The target was a BLUF domain-containing protein from Alteromonas, possibly a single domain of a longer chain. Its site was a largely helical surface near the C-terminal end, bordered by loops and a small part of a strand, with aliphatic, aromatic and charged side chains lying close together.

Target sequence: MFRLIYVSDVNQDLLDSDALASLLTKARKNNAELDLTGMLLCDYVNFFQVLEGDEQQVRKLFDVIKRDQRHTNVVIVAEESCSDRLFGQWRMGFSSLENVDKQDLSRLNAEEAKALAATYANFHEKS

The starting binder was a nanobody: QVQLVESGGGLVQAGGSLRLSCAASGYTSKIFTQGWFRQAPGKEREGVAAMVVYIGRTLYADSVKGRFTISRDKGKNTVYLQMDSLKPEDTATYYCAAIVESEGGGLPEHWGQGTQVTVSS

Folding the sequences together gives this model.
Amino acid sequence: MFRLIYVSDVNQDLLDSDALASLLTKARKNNAELDLTGMLLCDYVNFFQVLEGDEQQVRKLFDVIKRDQRHTNVVIVAEESCSDRLFGQWRMGFSSLENVDKQDLSRLNAEEAKALAATYANFHEKS
Amino acid sequence: QVQLVESGGGLVQAGGSLRLSCAASGYTSKIFTQGWFRQAPGKEREGVAAMVVYIGRTLYADSVKGRFTISRDKGKNTVYLQMDSLKPEDTATYYCAAIVESEGGGLPEHWGQGTQVTVSS
């Protein structure tokens, strides 16, 4: 089992509520087909995303994700082999961070990113 | 040996308030997150509120937003859960939990023993 975490800069000109909903619908469908799980956080400045599953499939999907024009400056902040999924109940969980008080998700180190993912895994709404 | 000690649970009428405390001790590294979970009889344990200490961000379950407030006393590594406008559906055992940095590179979760909150109608 493999987990990849990246942070990116949101392209605010291309991302409104309809585009975000469409992105999530497609991500959940693709993850179901590839047996991937994960979570997406968006504070409308950055994306923070966790992808879990088979390493080859995760890396192939990440190559597609980093070419998506709805974000730029895509940086992997953590990669790890893991025995268990954090988001095993979800094809793609989502949380919108309405309070965008300049917390710099792009500055997280690997340990901080992994802890943030684990924290959000426990607060994800079933949907 | 990390220990989490909860206090402040009890019986309260609907519309009332309680304040839970969780003190962390026995750790040798930094605490990444500290927060609260709850479990009602016959239900799965669910997250209530958490603080991501190193970025100062708070998280809330949708069912408690606007009613519950998590806060932290930096000097004592203690988090508090102020619970206002309590409802009977808030009745549960409330657990403190923390993610603490490990020397082995893992992110072990630590849990308190739980404190009962009962909200009567």

Residues are numbered sequentially along each chain, without an antibody numbering scheme. All structures and binding effects here were computed, and would need confirmation by experiment. Each design was made from the best one so far, the incumbent, and compared with it.

The R57Y change was predicted to help binding greatly. In CDR2, the binder's Arg57 had rested against target Leu97. Tyrosine kept that contact, reached the target's Leu41, Gln103 and Leu105, and formed a hydrogen bond to its Asp43. A neutral ring plausibly suited this leucine-rich patch better than a charged guanidinium group, although the whole binder also moved and other contacts changed. This design became the incumbent.

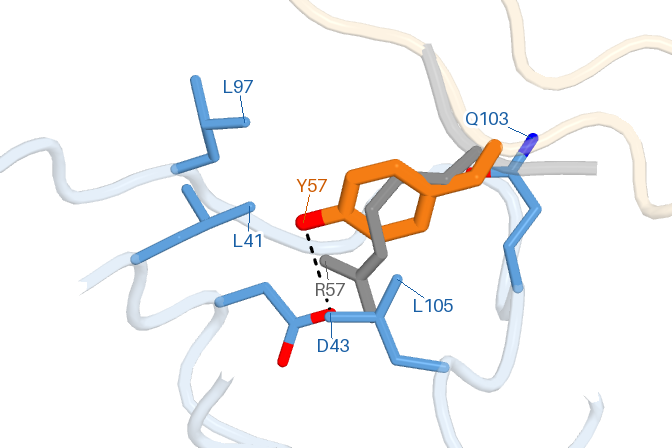
R57Y near target Leu41, Asp43, Leu97, Gln103 and Leu105, with the old binder laid onto the new pose, the old side chain gray, the new one orange and target residues blue. These views use one predicted model apiece and draw its polar contacts as dashes; only those that persist from model to model count as bonds in the text.

L107N sharply weakened the predicted affinity for the target. The binder's Leu107, in CDR3, had lain against target Lys114, whereas asparagine only grazed that residue and Ala115, and the pose shifted. The hydrocarbon stem of a lysine offers a nonpolar surface, which a short, polar amide probably covered poorly. Leucine was retained.

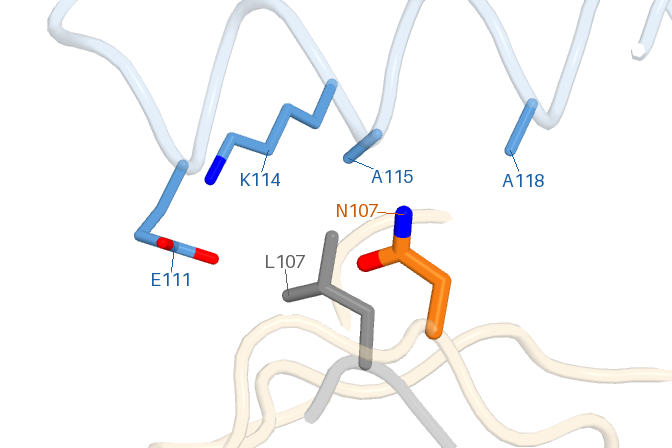
L107N beside target Glu111, Lys114, Ala115 and Ala118.

The modelled interaction with the target suffered in the T58S variant. The binder's Thr58 had only brushed target Leu97 and Gln103, and serine made no lasting contact. The binder settled differently, losing among other things the contact between its Phe37 and target Phe123. The local contacts did not explain why one methyl group mattered, and threonine stayed.

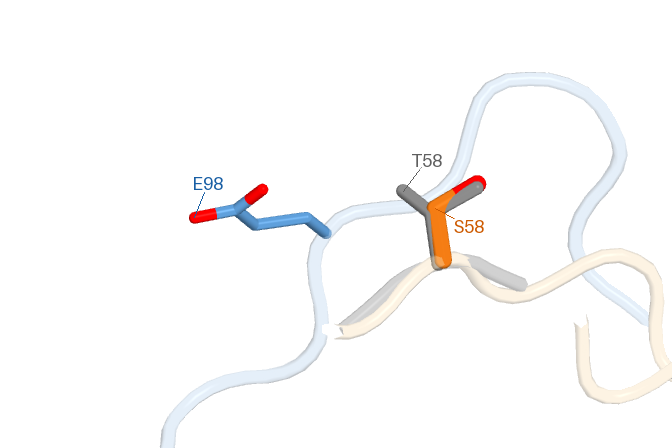
T58S with target Glu98, the old binder superimposed on the new pose.

Relative to the incumbent, A50S+I99L was expected to bind worse. At binder position 50, serine met target Phe123 as alanine had. In CDR3, Ile99 had touched target Ala115 and Ala118, while leucine touched Ala118 and Asn122 in a shifted pose. Either a hydroxyl beside an aromatic ring or altered branching against the helix could have been costly, but the effects could not be separated. Neither substitution was kept.

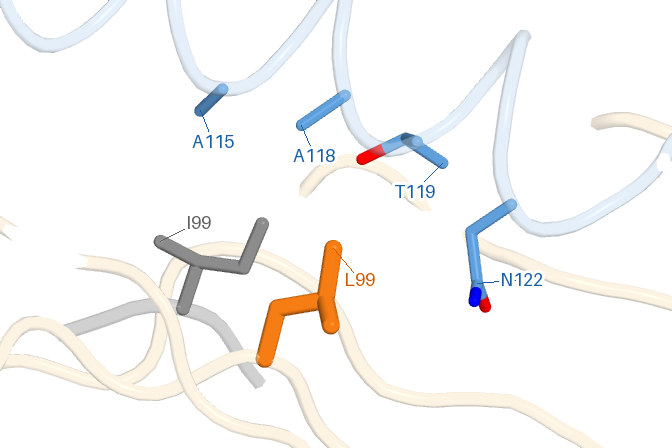
I99L with target Ala115, Ala118, Thr119 and Asn122.

Y57V was predicted to come out about level with the incumbent. Valine gave up tyrosine's hydrogen bond to target Asp43 and its reach to Leu41, Gln103 and Leu105, sitting instead against target Leu97 and Asn99 as the binder moved. That so small a residue sufficed suggested that the earlier gain owed more to replacing arginine with an uncharged, hydrophobic group than to any bond peculiar to tyrosine. Tyr57 remained in the binder.

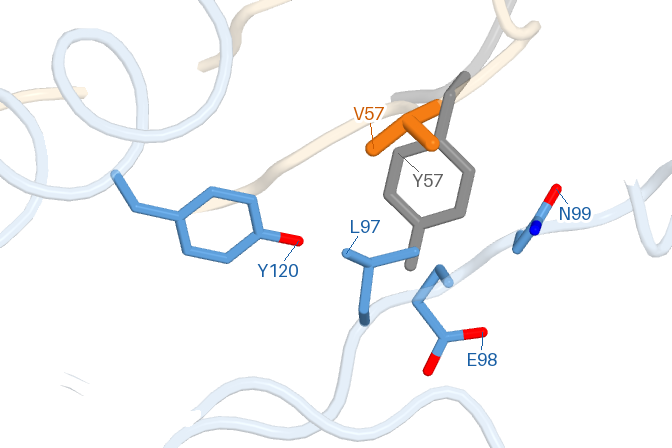
Y57V among target Leu97, Glu98, Asn99 and Tyr120, the old binder overlaid on the new pose.

The F32L change helped computed binding. In CDR1, Phe32 had lain across target Glu111, Glu112 and Ala115; leucine kept Glu111 and Ala115 and released Glu112. A smaller aliphatic group may have fitted more comfortably by this acidic stretch of helix, though the lost contact alone did not account for a gain. The design became the incumbent, now carrying F32L+R57Y.

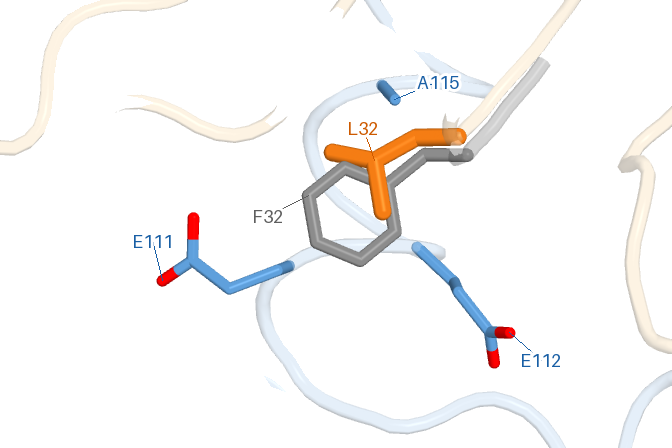
F32L alongside target Glu111, Glu112 and Ala115.

E101T lowered the predicted affinity. The binder's Glu101, in CDR3, had scarcely reached target Glu111, while threonine pressed against it and formed a hydrogen bond. Locally this looked attractive, since it also removed a like charge. Elsewhere, however, the main-chain hydrogen bond between binder Gly47 and target Phe123 disappeared, a loss that may have outweighed the new contact. The substitution was dropped.

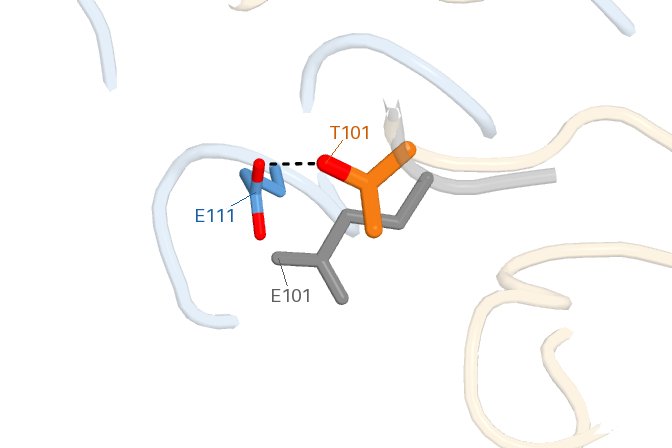
E101T next to target Glu111.

The computed interaction between the target and the T58Q variant was essentially unaffected. Where the binder's Thr58 had skimmed target Leu97, glutamine brought a backbone hydrogen bond with target Gln103. Such a bond can do little more than replace one to water, which may be why it brought no clear advantage. The incumbent stood.

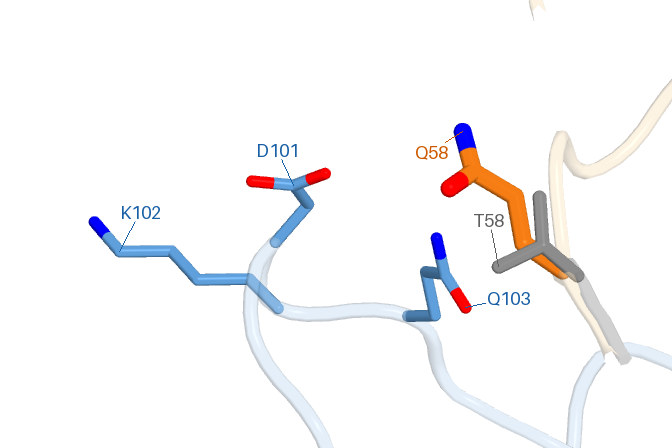
T58Q near target Asp101, Lys102 and Gln103.

Compared with the incumbent, Y54M was expected to bind about equally well. The binder's Tyr54, in CDR2, by now made only glancing contact with target Glu112, and methionine did likewise. The aromatic ring therefore seemed to contribute little in this pose. Methionine was not carried forward.

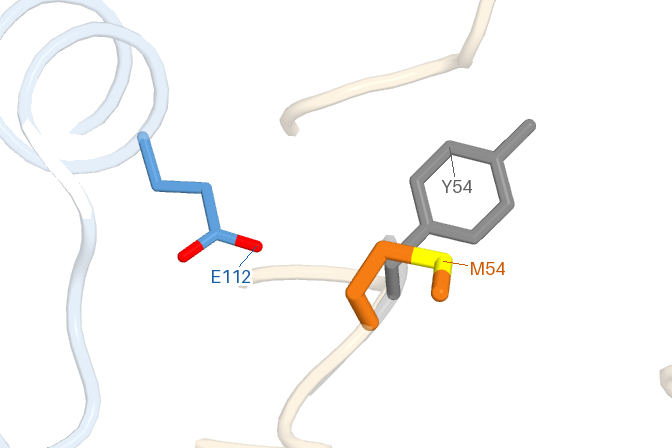
Y54M beside target Glu112.

T33N came out far behind the incumbent in predicted binding. In CDR1, Thr33 had combined a hydrogen bond to target Thr119 with packing against Ala115. Asparagine still bonded to Thr119 but packed there instead of on Ala115. The binder moved, its Gly47 losing the bond to target Phe123 and its Val52 leaving target Leu108 and Glu112. Threonine's compact, branched shape apparently mattered beyond its ability to form a hydrogen bond, and it was kept.

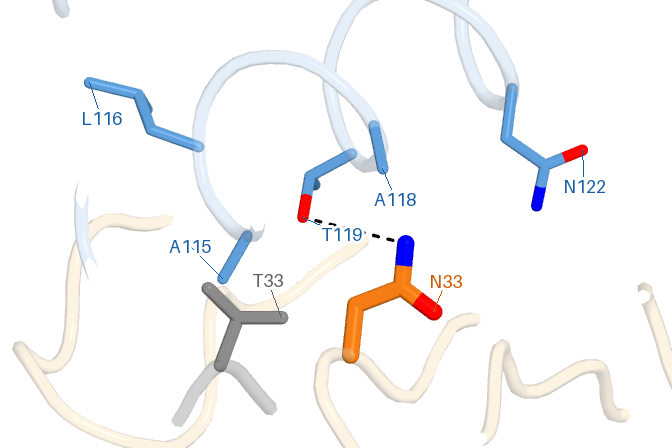
T33N with target Ala115, Leu116, Ala118, Thr119 and Asn122.

The Y57R change, a return to the starting residue, hurt modelled binding severely. Arginine touched target Leu97 and found a hydrogen bond to Tyr120, but lost tyrosine's contacts with Asp43 and Leu105. In the altered pose, the binder's Phe37 and Gly47 also parted from target Phe123. This reinforced the inference that the patch accepted hydrophobic residues of different sizes more readily than a long cation. Tyrosine stayed.

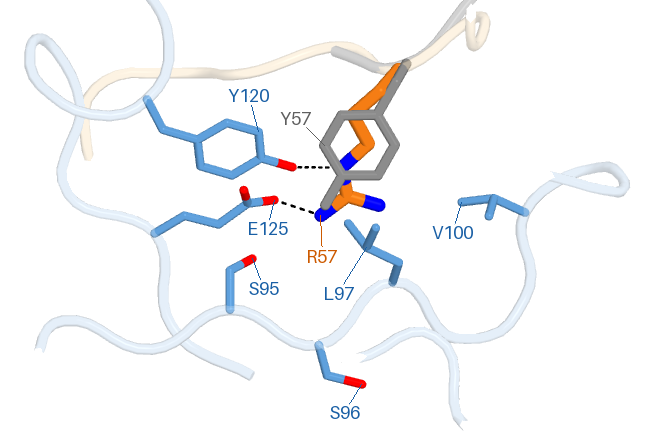
Y57R near target Ser96, Leu97, Val100 and Tyr120, with the old binder placed on the new pose.

L59N greatly reduced the computed affinity for the target. The binder's Leu59, in CDR2, had nestled among target Leu41, Leu116 and Phe123, whereas asparagine made only marginal contact with Phe123 and His124. The two side chains are similar in size, so the likely fault was polarity: an amide is costly to strip of water and gains little in a hydrophobic cluster. The design was set aside.

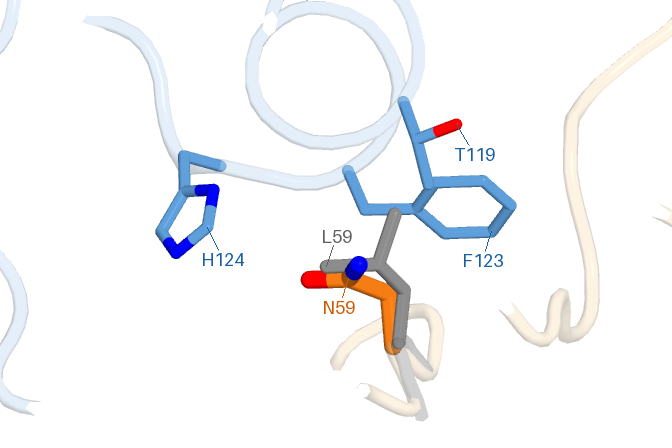
L59N with target Thr119, Phe123 and His124, the old binder superimposed on the new pose.

The predicted interaction with the target benefited in the Y54R+G106S variant. Whereas the binder's Tyr54 had hardly met target Glu112, arginine lay against it, formed a salt bridge with it and donated a hydrogen bond to the backbone of target Arg107. Binder position 106, in CDR3, had no stable contact as either glycine or serine. Elsewhere, binder Gly56 gained a backbone hydrogen bond with target Gln103, and binder Glu101 closed on target Glu111. The contacts pointed toward arginine, but this design alone could not apportion the gain. Both substitutions entered the incumbent.

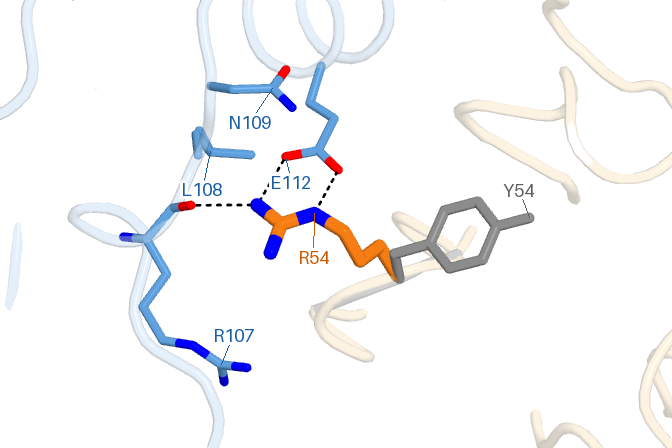
Y54R among target Arg107, Leu108, Asn109 and Glu112.

Relative to this incumbent, V52F was expected to bind less well. The binder's Val52 had fitted among target Leu108, Glu112 and Leu116. Phenylalanine exchanged Leu108 for Ala115 and the pose changed: binder Leu32 and Thr33 both lost target Ala115, and Thr33 also lost its hydrogen bond to target Thr119. The larger ring seemed to crowd CDR1 off the helix. Valine was retained.

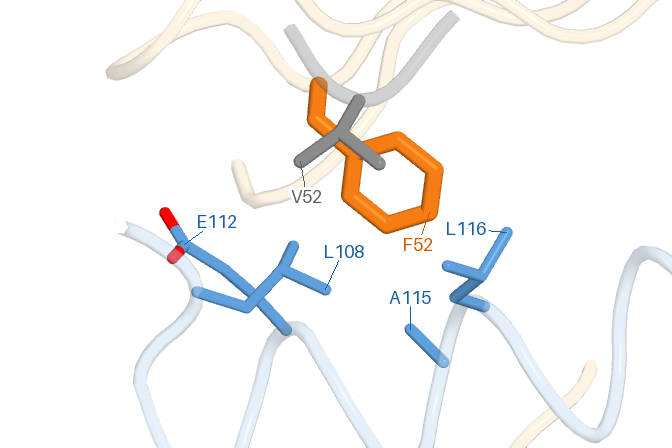
V52F with target Leu108, Glu112, Ala115 and Leu116.

R54K was predicted to fall behind the incumbent. Lysine preserved the positive charge, yet only brushed target Glu112, making neither the salt bridge nor the hydrogen bond to the backbone of target Arg107. Charge alone was apparently insufficient; arginine's longer reach and broad guanidinium group probably let it engage both partners. Because the binder's Ser106 was present in both designs, the comparison supported a role for Arg54 itself, which was kept.

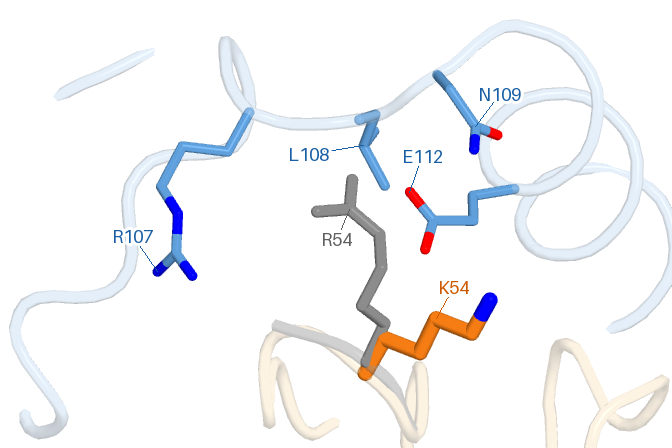
R54K near target Arg107, Leu108, Asn109 and Glu112.

The best design overall carried F32L+Y54R+R57Y+G106S. It was predicted to bind far better than the starting nanobody, and its interface was modelled with confidence.

Final sequence: QVQLVESGGGLVQAGGSLRLSCAASGYTSKILTQGWFRQAPGKEREGVAAMVVRIGYTLYADSVKGRFTISRDKGKNTVYLQMDSLKPEDTATYYCAAIVESEGGSLPEHWGQGTQVTVSS

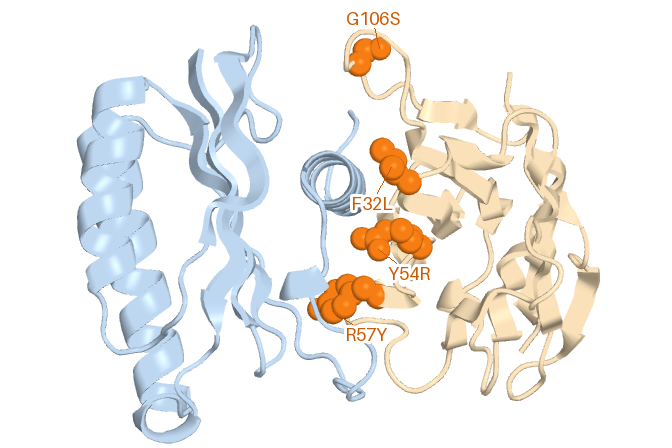
The whole final complex, with the target pale blue, the binder pale orange and the side chains that differ from the start shown as orange spheres.

The predictions favored a binder that covered the target's nonpolar surfaces with uncharged, hydrophobic side chains. Binder position 57 was served about equally by tyrosine and valine near target Leu97. Leucine was strongly preferred to asparagine at binder position 59, beside target Phe123, and at position 107, against target Lys114. Along the helix bearing target Ala115, modest size was favored, with leucine at binder position 32, threonine at 33 and valine at 52. The binder's Ala50 and Ile99 were supported only as a pair, and position 58 accepted threonine or glutamine.

The favored polar contacts were specific: binder Arg54 bridged target Glu112 and the backbone of Arg107, and binder Thr33 bonded to target Thr119 while resting on Ala115. Framework contacts from binder Phe37 and Gly47 to target Phe123 also appeared worth preserving, since one or both vanished in several poorer designs, while the value of binder Ser106 remained unknown. On the binder, the predictions argued against arginine at 57, asparagine at 33, 59 or 107, phenylalanine at 52, lysine at 54, serine at 58 and threonine at 101. An added hydrogen bond did not by itself improve predicted binding, and had to be weighed against what changed across the rest of the interface.